A tryptophan on a loop, right beside a proline, marks one edge of this site on a bacterial polyisoprenoid-binding protein. Most of the site is made of strands, where small residues such as glycine and alanine lie among polar and acidic ones. The binder is a miniprotein of 65 residues with two helices.

Target sequence: MVNTLEQTKTGALTTWAIDPAHTVVEFQAKHMMISTVKGRFPEVDGAIKADLDNIENSSAEITIKAATIDSRNEQRDTHLRSGDFLDVENFPTVTFRTKSIEKIDDTHLKVRGDLTVRGTTRDVSLDTEVNGFAKSPWGQEVVALTATTEINRKDFGLTWNVALEAGGVLVSDKVKFAIELEAVKQA

Starting binder: EDEEDEEENEFELRRFRRRWARMFRRFLGEYLAAGGPSAEEVREWARNFLENYRRSLRYFLRRFQ

Folding the sequences together gives this model.
């Protein structure tokens, strides 16, 4: 029997701790329609509670420290952390919490949940692929996932678009997220 | 439309393969750097890893059928 979602077949919920060293949330938005501004949140914590016999009963909670935003430009990152944007002093975390999971096929899930950014919570849908299960050389059971979604930053009050220096819209309202996640099965 | 769908499938398959290749290289590098495993131990782990990959790939490919 082979199924990427049935590695252990325990028949009960199992807990998988997100591995911050091998999990990243990347984001991108268009700049002036000709280039792409990219960044990431490199420190992702959380857990997945998986029902591998019935994946739609599973859940995940993810927490990201907003201050870790990294667009590879320190001046931009300072602005992104400021009250003009993420306001990390008042809203230190970005969180996601599942509400429902729909199994599309053996490797694809539509995961709906509450995304909270800058204190505002909105329902988002993650197009999620279960890449598979593997064992590390030391016997740790690892699951690998990829997920994508797209948001409109204005839905979270992120309305700053500095018409200031560039003479127009610096960054598009649409922000694409790509998540690469590894999680390790807990005892 | 049909070309766009096929291009998306090819992209997703390449991303899938690249993810597994990255995991393999990372685990292998870490295992070798630990300084303890025999060649036989490395081959046995690699064999099991490839079996997991082939299993996952088979499930992944069902989406194209």
């Amino acid at each position: 029997m082979v199924n990427t979602l049935e590695q252990t077949k325990t028949g009960a919920l199992t807990t998988w701790a997100i591995d911050p060293a091998h999990t990243v949330v990347e984001f991108q938005a268009k700049h002036m329609m000709i280039s792409t501004v990219k960044g990431r949140f490199p420190e992702v914590d959380g857990a997945i509670k998986a029902d591998l016999d019935n994946i739609e009963n599973s859940s995940a909670e993810i927490t990201i420290k907003a201050a870790t935003i990294d667009s590879r430009n320190e001046q931009r990152d300072t602005h992104l952390r400021s009250g003009d944007f993420l306001d990390v002093e008042n809203f230190p975390t970005v969180t996601f919490r599942t509400k429902s999971i729909e199994k599309i096929d053996d490797t694809h899930l539509k995961v709906r949940g509450d995304l909270t950014v800058r204190g505002t919570t909105r329902d988002v849908s993650l197009d999620t692929e279960v890449n598979g299960f593997a064992k590390s050389p030391w016997g740790q059971e690892v699951v690998a996932l990829t997920a994508t979604t797209e948001i409109n930053r204005k839905d979270f009050g992120l309305t700053w678009n500095v018409a200031l220096e560039a003479g127009g819209v610096l960054v598009s309202d649409k922000v694409k997220f790509a998540i690469e996640l590894e999680a390790v099965k807990q005892a | 439309e049909d070309e766009e769908d096929e291009e998306e499938n090819e992209f997703e398959l390449r991303r899938f393969r690249r993810r597994w290749a990255r995991m393999f290289r990372r685990f292998l590098g870490e295992y070798l750097a630990a300084g303890g495993p025999s060649a036989e131990e490395v081959r046995e782990w690699a064999r099991n890893f490839l079996e997991n990959y082939r299993r996952s790939l088979r499930y992944f490919l069902r989406r194209f059928q």

Every structure and outcome here is a computational prediction, and none comes from an assay.

At the start, the binder's first helix runs from target N131 toward that tryptophan, W138, and its second runs back past target A134 to D106. Each mutant is compared with the baseline, the best design so far. All edits are to the binder, and any residue numbered above 65 is the target's.

## Mutant 1: E30L

Does E30L, in the first helix, suit the target?

Prediction: The edit is expected to hurt. Leucine rests against target W138 just as glutamate does, while binder N52 loses touch with target A134. The local contacts don't explain the setback, and E30 stays.

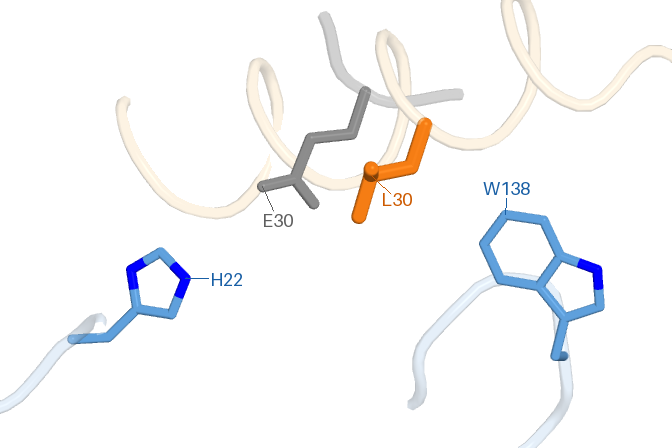
E30L near target H22 and W138, with the old side chain in gray, the new one in orange and target residues in blue. Each close-up shows one of several predicted models, with close polar atoms joined by dashes; the text counts only contacts that most of the models share.

## Mutant 2: Y59L

What happens when Y59L replaces a ring in the second helix?

Prediction: Leucine is predicted to stabilize the complex, and Y59L joins the baseline. Both side chains lie against target D106. The smaller one may fit that loop more comfortably, though the unchanged partner leaves the reason open.

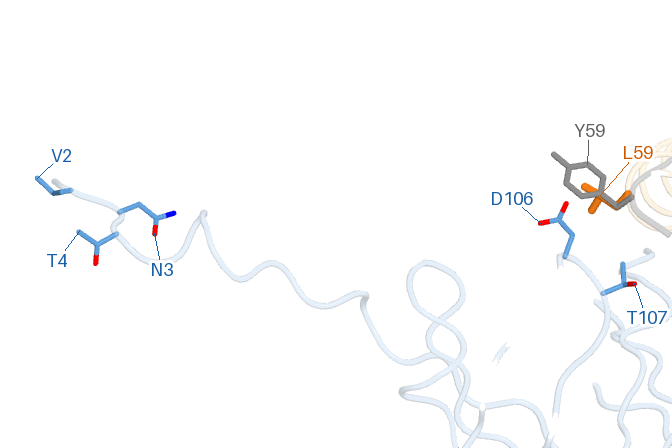
Y59L with target D106, T107 and the stretch from V2 to T4.

## Mutant 3: F49Q

How does the second helix take F49Q?

Prediction: This edit is expected to hurt badly. In the baseline, binder F49 covers target A134; with glutamine, the binder cannot be placed with confidence. A polar amide is probably a poor substitute for a ring against alanine's methyl group.

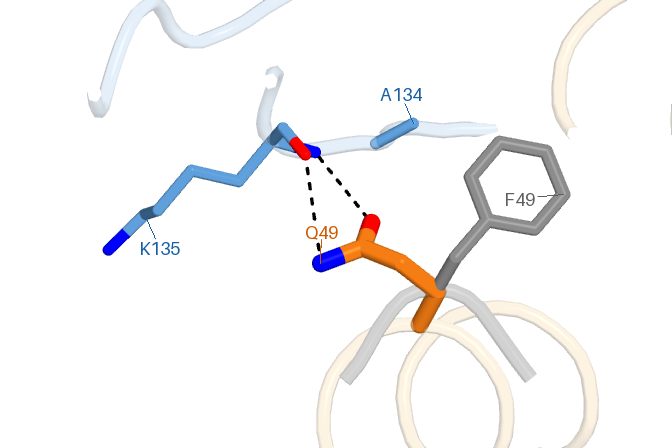
F49Q beside target A134 and K135.

## Mutant 4: W20N

Can asparagine stand in for the first helix's tryptophan, as W20N?

Prediction: The swap is predicted to destabilize the complex. Asparagine keeps the hydrogen bond to the backbone of target N131 but gives up the ring's packing on N131, G132 and A134. Binder N52 also leaves A134. The broad indole apparently contributes more than a hydrogen bond.

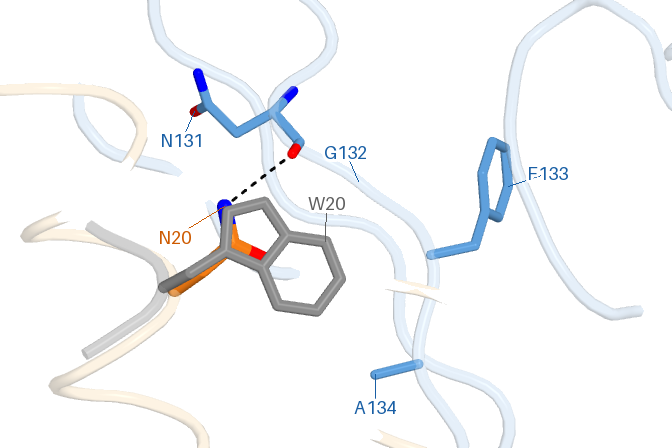
W20N along target N131, G132, F133 and A134.

## Mutant 5: R19Q+E30R+S56A+L59I

What does R19Q+E30R+S56A+L59I do across both helices?

Prediction: Together these edits are predicted to destabilize the complex greatly, leaving no reliable binding geometry. In the baseline, binder R19 hydrogen bonds to target N131, T146 and the backbone of L145 and L181. Binder E30 meets W138, S56 grazes the strand around G132, and L59 meets D106. No single edit can be blamed, and none is kept.

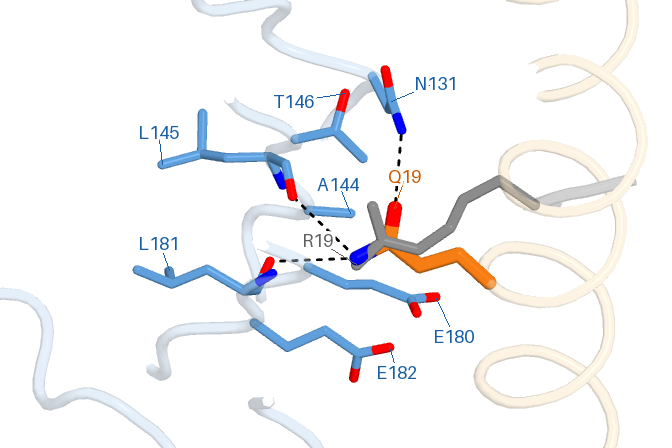
R19Q among target N131, A144 to T146 and E180 to E182.

## Mutant 6: F16M+F27D+E30A+F60L

What if F16M+F27D+E30A+F60L replaces three phenylalanines and a glutamate?

Prediction: The set is expected to hurt severely, and the binder's position becomes uncertain. The baseline rings span the site, with F16 on target N131, F27 on S136 and P137, and F60 on E129, while binder E30 touches W138. Shrinking so many side chains and putting a charge by P137 could both contribute.

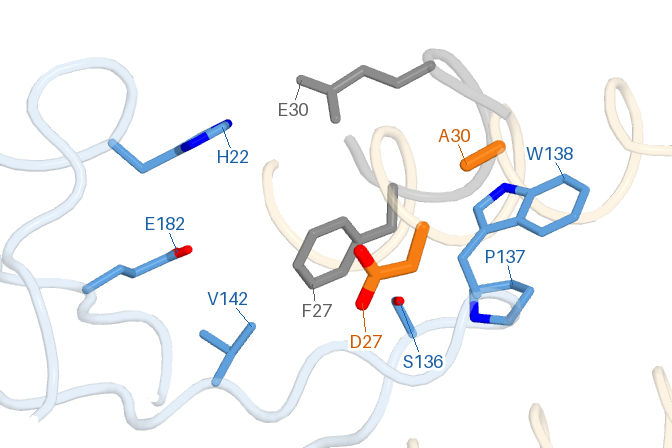
F27D and E30A near target S136, P137, W138 and V142.

## Mutant 7: E30P

How does a proline fare late in the first helix, as E30P?

Prediction: It is predicted to destabilize the complex. Proline still touches target W138, but binder R19 trades its hydrogen bond to T146 for a salt bridge with E182, and N52 loses A134. Leucine here also costs that N52 contact, so replacing E30 may subtly alter how the helices sit.

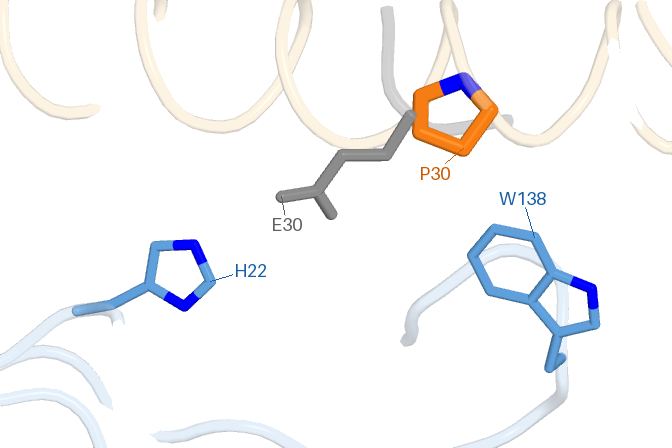
E30P with target H22 and W138.

## Mutant 8: S56G

Does it matter if S56G removes a small side chain from the second helix?

Prediction: Glycine is expected to hurt. Serine only brushes target N131, G132 and F133, whereas glycine makes no lasting contact, and binder R19 loses its hydrogen bond to T146. Glycine's flexibility may also loosen the helix.

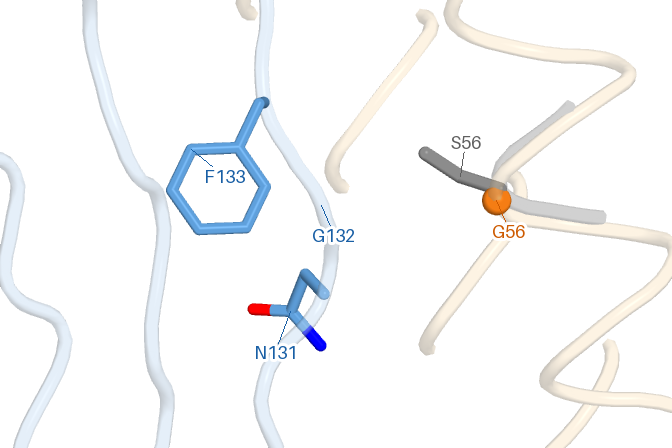
S56G opposite target N131, G132 and F133.

## Mutant 9: F27M

What comes of F27M, a flexible chain for a ring in the first helix?

Prediction: Methionine is expected to help, so F27M joins Y59L in the baseline. It keeps the contact with target P137 and lets go of S136, while binder Y31 leaves W138. Farther away, binder R63 gains a salt bridge to D105 and a hydrogen bond to T107. A pliable side chain may let the whole binder settle differently.

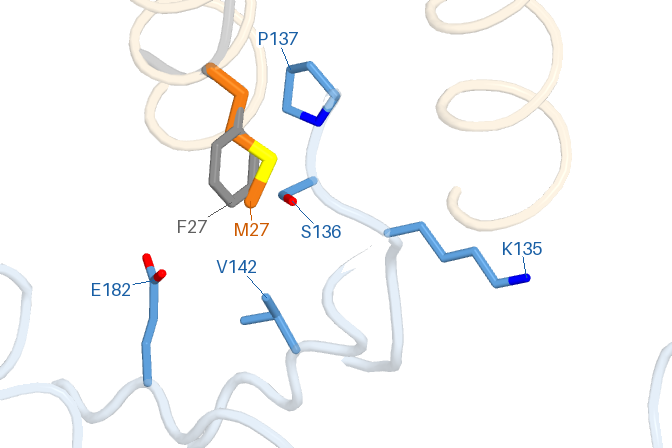
F27M beside target K135, S136, P137, V142 and E182.

## Mutant 10: R22A+E30F+F49H+R63L

How does the complex respond to R22A+E30F+F49H+R63L?

Prediction: The combination is predicted to destabilize it sharply, and no trustworthy pose emerges. Alanine and leucine cannot make the salt bridges of binder R22 to target E180, or of R63 to D105 and E129. The side chains facing W138 and A134 change too, so lost charge is only one plausible cause.

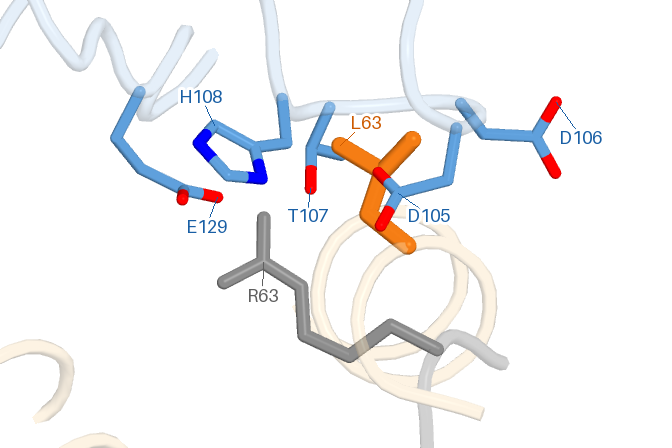
R63L laid onto the earlier design's pose, with target D105 to H108 and E129.

## Mutant 11: E1Q+D2S+R19P+N52S

What about E1Q+D2S+R19P+N52S, which alters the N-terminus and both helices?

Prediction: These edits are predicted to stabilize the complex, and all four enter the baseline. Binder positions 1 and 2 make no persistent target contact before or after, and S52 touches A134 as asparagine does. P19 gives up arginine's hydrogen bonds and simply leans on target N131.

Meanwhile, binder F16 gains packing on E129 and a backbone hydrogen bond to N131, and M27 reaches S136. A compact residue at 19 may let the helix nestle closer, but the benefit cannot be assigned to one edit.

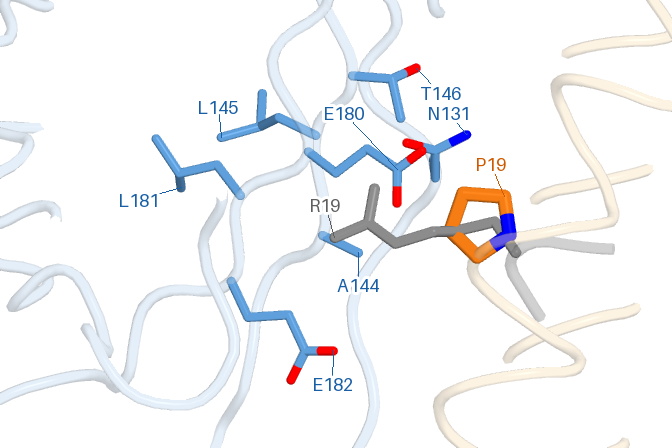
R19P among target N131, A144 to T146 and E180 to E182.

## Mutant 12: R26W+A34F+L59A+F60Y

Does the more aromatic surface of R26W+A34F+L59A+F60Y suit the site?

Prediction: It is expected to hurt a great deal, and the binder has no dependable placement. Baseline R26 packs against and hydrogen bonds to target H22, and forms a salt bridge with E182 that tryptophan cannot. Binder A34 skims W138, L59 meets D106 and F60 meets E129. Lost pairing or crowding might be responsible.

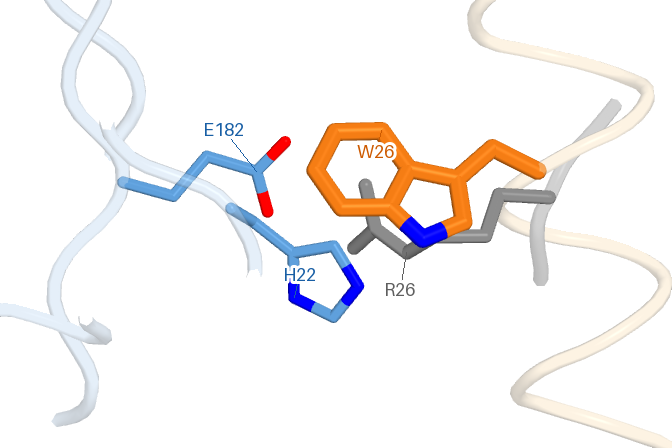
R26W laid onto the earlier design's pose, beside target H22 and E182.

## Mutant 13: R22D+R26L+E30M+L59V

Where does R22D+R26L+E30M+L59V take the design?

Prediction: This mutant is predicted to destabilize the complex strongly, with no convincing bound arrangement. The baseline arginines pair with target E180 and E182; both are removed, and D22 would probably repel E180. The accompanying edits opposite W138 and D106 keep that explanation tentative.

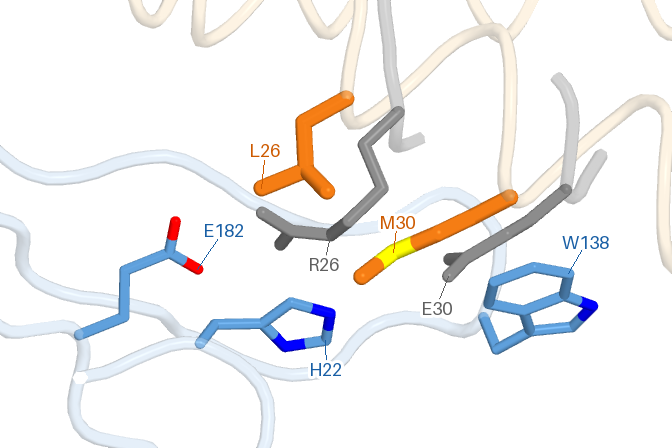
R26L and E30M laid onto the earlier design's pose, with target H22, W138 and E182.

## Mutant 14: F60G

What is the effect of F60G, late in the second helix?

Prediction: Removing the ring is expected to hurt badly. Phenylalanine presses on target E129, whereas glycine only grazes D106 and T107. The binder shifts, and its F16 loses hold of E129 and N131. This suggests that F60 helps position both helices.

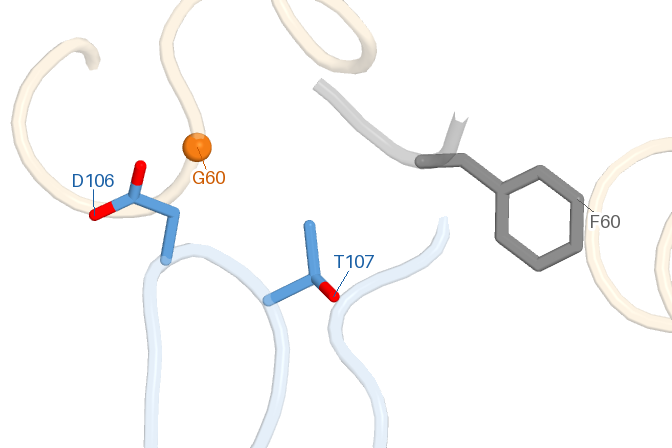
F60G near target D106 and T107, with the old binder laid onto the new pose.

## Mutant 15: R63E

What follows when R63E reverses a charge near the binder's C-terminus?

Prediction: The reversal is predicted to destabilize the complex severely. Arginine pairs with target D105 and E129 and hydrogen bonds to T107; glutamate finds no steady partner, probably because those acids repel it. Binder R15 picks up E129 and P19 reaches T146, but F16 and W20 lose their hydrogen bonds to N131, and L59 leaves D106.

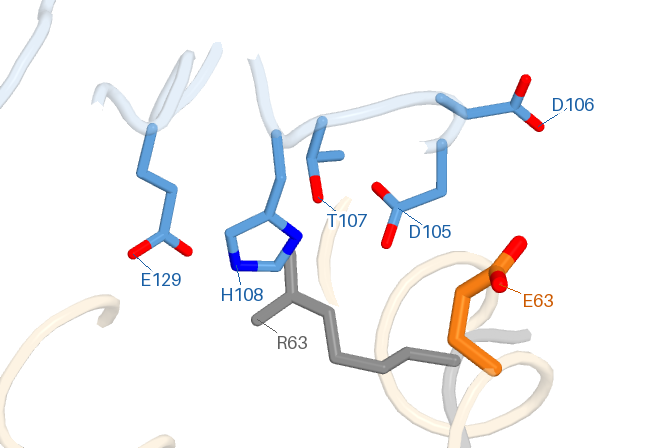
R63E facing target D105 to H108 and E129.

## Mutant 16: S56L

How does a larger side chain fare in the second helix, as S56L?

Prediction: Leucine is expected to hurt greatly. Where serine makes only glancing contact, it packs against target T107, V130, N131 and G132, and binder P19 and M23 gain contacts too. However, binder W20 loses its hydrogen bond and its packing on N131 and A134. The added bulk seems to displace a more valuable neighbour.

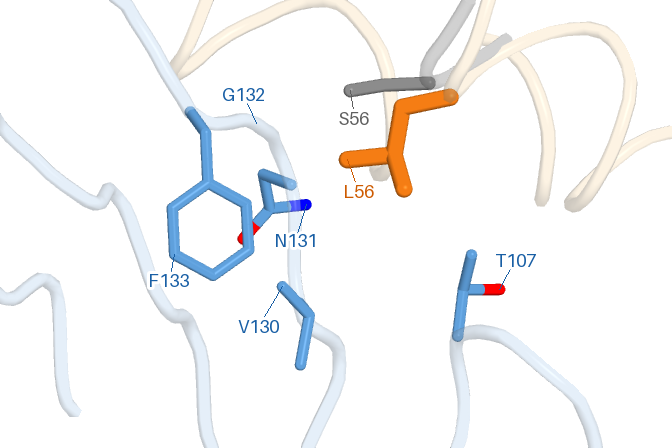
S56L against target T107 and V130 to F133.

## The resulting design

The best design is mutant 11, which carries E1Q+D2S+R19P+F27M+N52S+Y59L relative to the start. Together these edits are predicted to stabilize the complex greatly, and the interface is modelled with confidence.

Final binder: QSEEDEEENEFELRRFRRPWARMFRRMLGEYLAAGGPSAEEVREWARNFLESYRRSLRLFLRRFQ

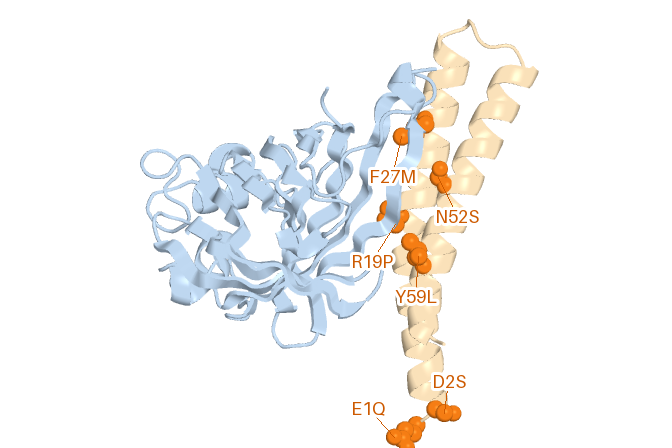
The final complex, with the target in pale blue, the binder in pale orange and side chains that differ from the start as orange spheres.

## What this target wants

The predictions favor aromatic side chains over the target strand from E129 to A134. Binder W20, F49 and F60 each suffer when replaced alone, and F16 lies along the same stretch. Position 56 appears to need something small, since serine outperforms both glycine and leucine.

They also favor positive charge opposite the target's acids. The clearest case is binder R63 with D105 and E129. R22 with E180, R26 with E182 and R62 with D106 fit the pattern, though no mutant isolates them.

Toward the edges, the models prefer methionine at binder position 27 and leucine at 59 to the original rings, and glutamate at 30 to leucine or proline. Proline at 19 is accommodated alongside its companion edits. The predictions argue against glycine at 56 or 60, small or polar replacements for the central rings, an acid at 63, and any added bulk that costs W20 its place on the strand.